The target is a dienelactone hydrolase domain-containing protein from the Terrabacteria group.

Target sequence: MNRKNRKIFILHEIYGVNDFIQEQAVAFIDEHTEVECVHLYSDEKCFSYAQEKEAYLYFTNEIGFDTPVEKLVKQLRVAIQQYDKVIVIGFSVGATIAWQLSTLPLHRVVCVYGSRIRQYLDLQPSCPTLIVLPSLEKSFNVQDMKNALNHIHFVQTIQFAGEHGFMYCHNVTFHRESAIQAHMSIKNFL

Starting minibinder: MIRLTREELDAIRRKLRLARRQLGSRRAVRVAFAFYDELERNGGTYDPADPVLAHFVGLFLDRRR

All structures and outcomes here are computed predictions, so experiments might show different effects on binding.

## Round 1: p.Ala54Arg

Ala54, in the binder's third helix, only grazes target Arg176 and Ile180. With arginine here, the design ranks about the same, and the starting sequence remains the baseline. Arg54 forms a salt bridge with target Glu177, but binder His55 loses its hydrogen bond to target Glu23, so gains and losses may cancel.

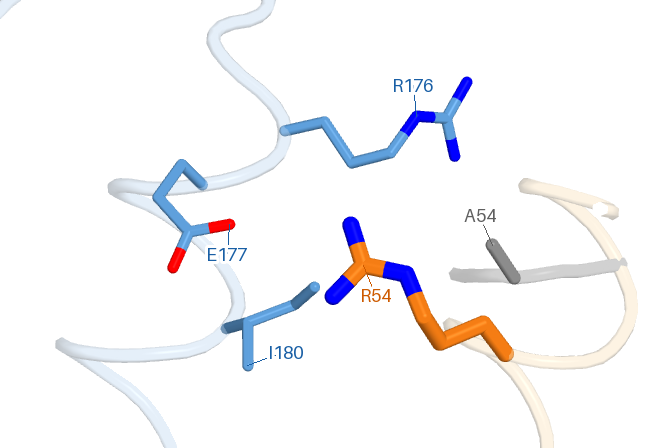
The p.Ala54Arg mutation, with the old side chain in gray, the new one in orange, and target Arg176, Glu177 and Ile180 in blue. Throughout, dashed lines are the polar contacts of just the one model drawn; some don't hold up in repeat predictions, and the text doesn't count them.

## Round 2: p.Gln22Phe

Binder Gln22, in helix 1, rests against target Ile29 and Glu34 and hydrogen-bonds to the backbone of Thr33 and Val35. Phenylalanine ranks worse. The ring touches target Lys4 and Ile29 but cannot make those hydrogen bonds, which probably matter more than the new packing.

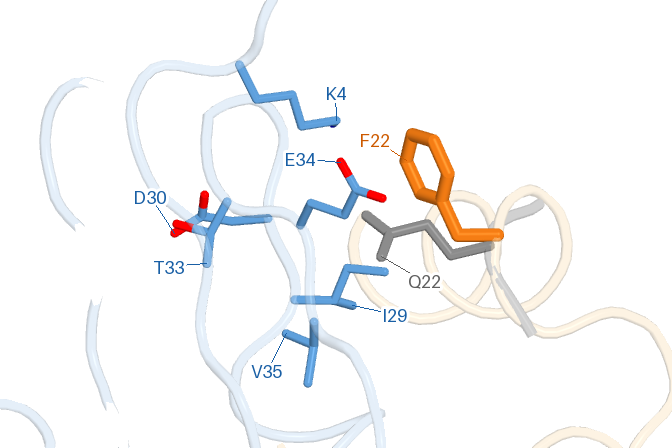
The p.Gln22Phe mutation among target Lys4, Ile29, Thr33, Glu34 and Val35.

## Round 3: p.Leu18His

A turn earlier in the same helix, Leu18 lies against target Asp30 and Glu31. Changing it to histidine gives a worse ranking. His18 touches the same two residues, so the contacts offer no clear explanation.

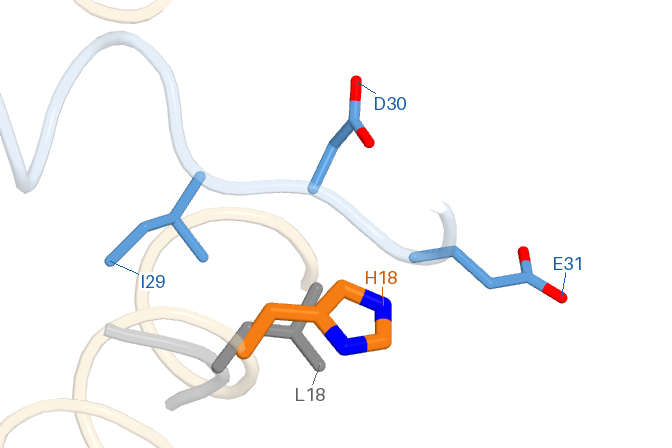
The p.Leu18His mutation beside target Ile29, Asp30 and Glu31.

## Round 4: p.Lys15Tyr

Lys15, also in helix 1, hydrogen-bonds to the backbone of target Ala27 and Ile29, although it sits near the like charge of target Lys187. The tyrosine variant ranks far worse. It cannot be placed on the target with confidence, so its contacts are unknown. Lysine's flexible reach and ability to donate several hydrogen bonds plausibly anchor this helix in a way that tyrosine cannot.

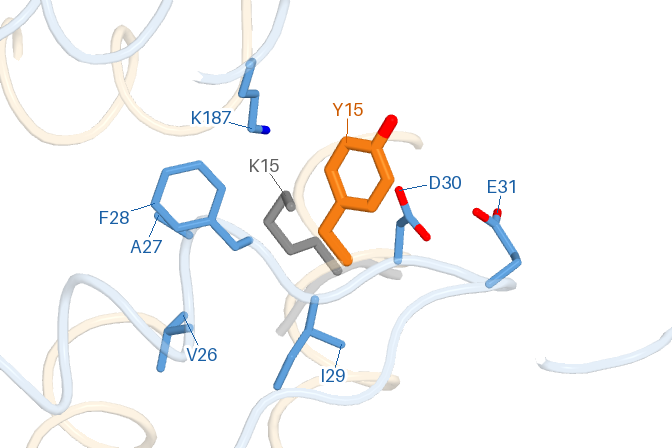
The site of p.Lys15Tyr, with target Ala27, Ile29 and Lys187.

## Round 5: p.Phe60Asn

Phe60, in the binder's third helix, sits against target Val26 and Ala27. Asparagine ranks better and enters the baseline. Asn60 makes only faint contact with that pair, while binder Lys15 gains packing against Ala27 and a hydrogen bond to the Val26 backbone. The backbone of binder Pro48 also bonds to target Arg176. Removing the bulky ring may let the binder settle more favorably, even though its His55 loses the bond to target Glu23.

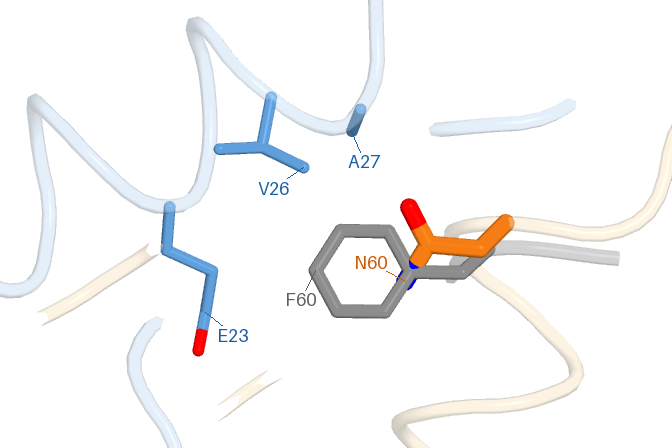
The p.Phe60Asn mutation opposite target Glu23, Val26 and Ala27.

## Round 6: p.Pro51Glu

At the start of helix 3, Pro51 just brushes target Arg176. Glutamate leaves the ranking essentially unchanged and is not kept. It packs more closely against Arg176 without forming a salt bridge, and the loss of hydrogen bonds from binder Lys15 and Pro48 may offset any benefit.

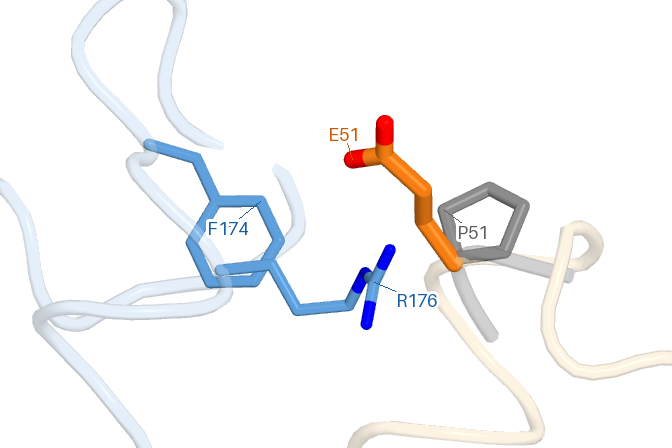
The p.Pro51Glu mutation near target Phe174 and Arg176.

## Round 7: p.Arg27Ser

Binder Arg27, in helix 2, lies against target Asp19 and forms a salt bridge with it. The design ranks worse with serine. Short and uncharged, Ser27 scarcely reaches target Asp19 and Gln22, making the lost charge pair the likely cause.

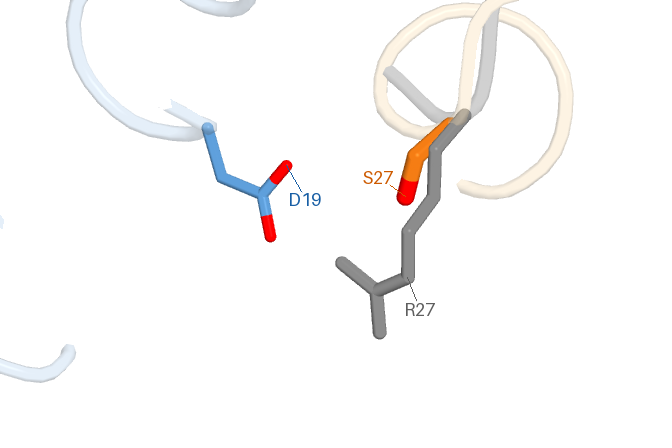
The p.Arg27Ser mutation and target Asp19.

## Round 8: p.Asp50Trp

Asp50 sits in the binder loop before helix 3 and has no consistent partner on the target. Tryptophan ranks about level with the baseline, which stays as it is. The large ring finds no lasting contact either, suggesting that this side chain contributes little to the interface.

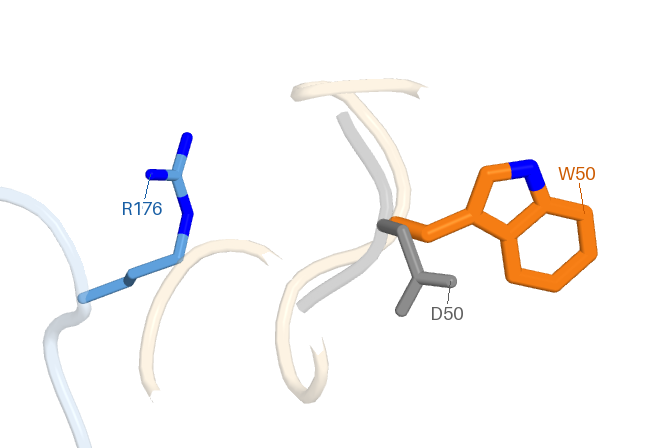
The p.Asp50Trp mutation, shown with target Arg176.

## Round 9: p.Leu18Tyr

Binder Leu18, which leans on target Asp30 and Glu31, now becomes tyrosine. The ranking hardly moves, and leucine stays. Tyr18 keeps both contacts, and a few additions elsewhere, including binder Ala19 against target Ile29, bring no clear gain. Since this larger ring is tolerated, size alone is unlikely to explain the histidine result.

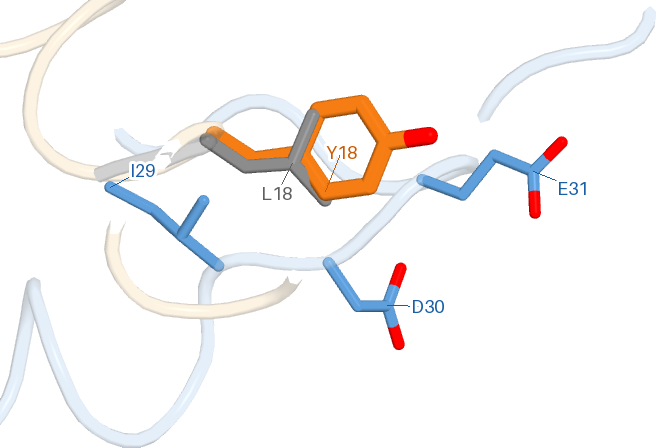
The p.Leu18Tyr mutation alongside target Ile29, Asp30 and Glu31.

## Round 10: p.Gln22His

Histidine replaces binder Gln22, the residue that bonds to the backbone of target Thr33 and Val35 and touches Ile29 and Glu34. This variant ranks worse. Of those contacts, His22 retains only Ile29, and binder Lys15 also loses its bonds to target Val26 and Ile29. Taken with phenylalanine, this suggests that polarity is not enough and that the site depends on the reach and geometry of glutamine's amide.

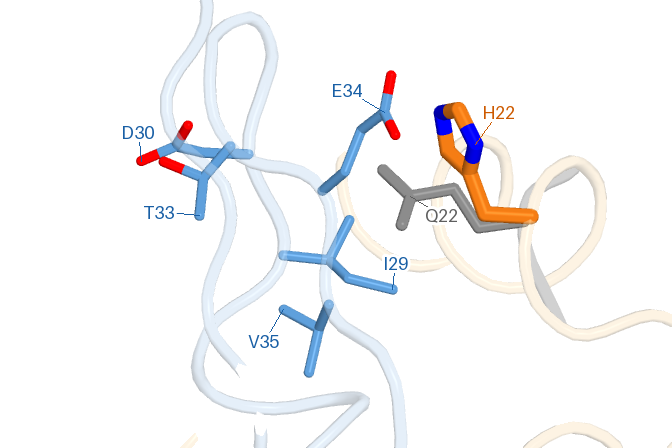
The p.Gln22His mutation facing target Ile29, Thr33, Glu34 and Val35.

## Round 11: p.Pro48Glu

Pro48, in the loop before helix 3, accepts a hydrogen bond from target Arg176 through its backbone. Glutamate here ranks worse than the baseline. The bond disappears, and Glu48 only skims Arg176 despite their opposite charges. Proline's rigidity may hold the loop in a shape that presents its backbone to the arginine.

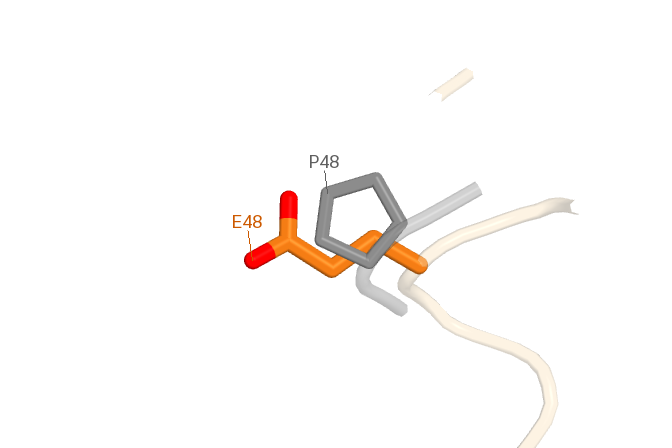
A close view of p.Pro48Glu, with no target residue near enough to be drawn.

## Round 12: p.His55Leu

In the baseline, His55 of helix 3 nestles against target Cys169, Phe174 and Ile180. The leucine variant ranks better and becomes the baseline, retaining p.Phe60Asn. Leu55 touches Cys169 and Phe174 and adds no new partner, so the gain probably reflects a closer chemical match. Histidine's hydrogen bond to target Glu23 is already absent in this background, and a nonpolar side chain should be easier to bury against a hydrophobic patch.

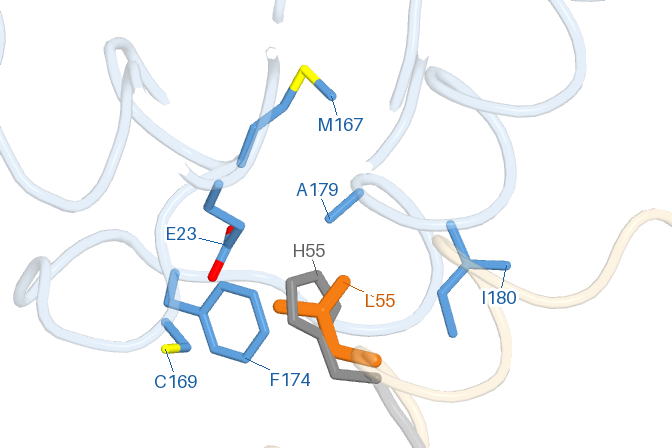
The p.His55Leu mutation among target Glu23, Cys169, Phe174 and Ile180.

## Round 13: p.Ala49Asp

Binder loop residue Ala49 makes no persistent contact with the target. Aspartate ranks neither better nor worse and is not adopted. It does form a salt bridge with target Arg176, but the cost of drawing both charges away from water may consume the benefit.

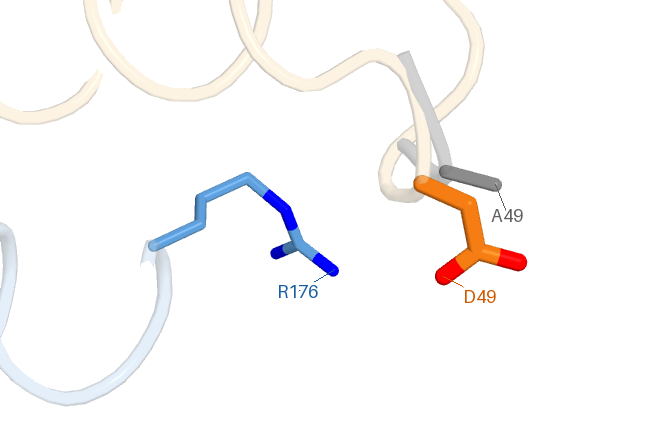
The p.Ala49Asp mutation next to target Arg176.

## Round 14: p.Leu59Asn

Leu59, in helix 3, fits against target Glu23, Ala27 and His183, and its backbone hydrogen-bonds to His183. Substituting asparagine makes the design rank worse. Asn59 keeps all these partners and even adds a hydrogen bond to Glu23. Leucine's nonpolar surface seems to be worth more here than an extra polar interaction.

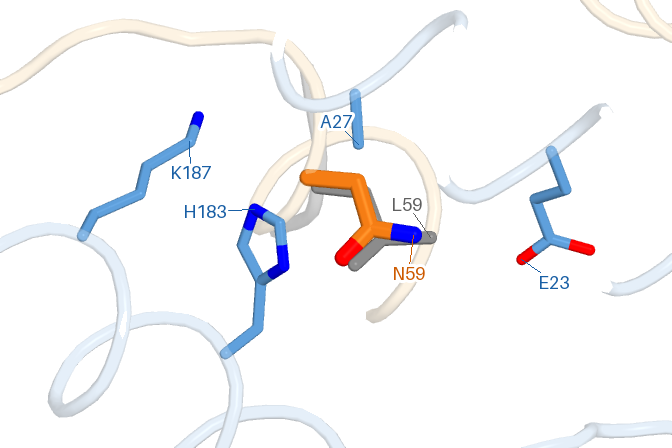
The p.Leu59Asn mutation with target Glu23, Ala27, His183 and Lys187.

## Round 15: p.Phe35Arg

Phe35, in the binder's second helix, does not engage the target in any sustained way. With arginine the design ranks better, and the mutation joins p.Phe60Asn and p.His55Leu in the baseline. Arg35 has no regular partner on the target either, so direct contacts do not explain the gain. An effect on the binder's own fold or overall charge is possible.

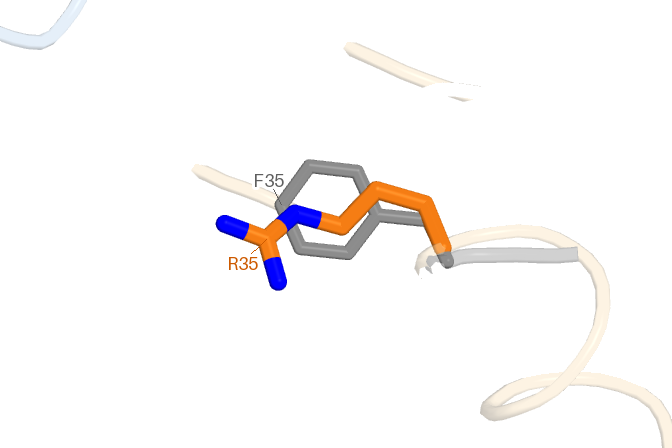
A close view of p.Phe35Arg, with no target residue within drawing range.

## Round 16: p.Ala49Asp

Aspartate is tried at binder position 49 again, now in a baseline where the Ala49 backbone hydrogen-bonds to target Arg176. The ranking is much the same, so alanine remains. Asp49 exchanges the backbone bond for a salt bridge to the same arginine, apparently an even trade.

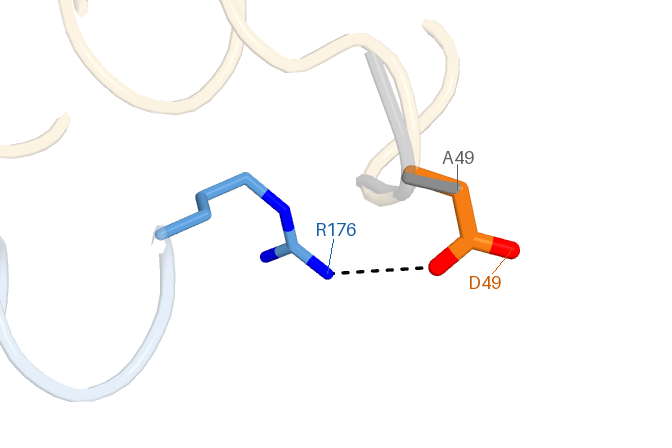
The p.Ala49Asp mutation, again shown with target Arg176.

## What the predictions favor

The best design is the one from round 15, which carries p.Phe35Arg, p.His55Leu and p.Phe60Asn. It ranks far better than the starting binder, and its interface is predicted with confidence.

Final sequence: MIRLTREELDAIRRKLRLARRQLGSRRAVRVAFARYDELERNGGTYDPADPVLALFVGLNLDRRR

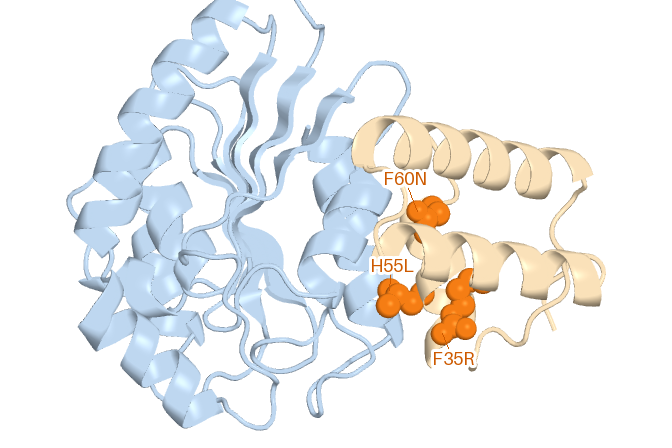
The whole final complex, with the target in pale blue, the binder in pale orange, and the side chains that differ from the start as orange spheres.

In binder helix 1, the predictions favor long, flexible polar side chains that reach the target's backbone: Lys15 for Ala27 and Ile29, and Gln22 for Thr33 and Val35. Between them, binder position 18 accepts leucine or tyrosine more readily than histidine. In helix 2, Arg27 supplies a positive charge for target Asp19, and arginine is preferred to phenylalanine at position 35 for reasons that remain unclear.

In helix 3, the favored pattern is leucine at 55, against target Cys169 and Phe174, and leucine at 59, against target Glu23, Ala27 and His183, with the smaller, polar asparagine replacing phenylalanine at 60. The preceding loop does better with Pro48, whose backbone meets target Arg176.

The predictions argue against rings in place of binder Lys15 or Gln22, a short neutral residue at 27, glutamate at 48 and a polar amide at 59. They also give little reason to add polar contacts for their own sake, since new salt bridges from binder positions 49 and 54 leave the ranking about where it is.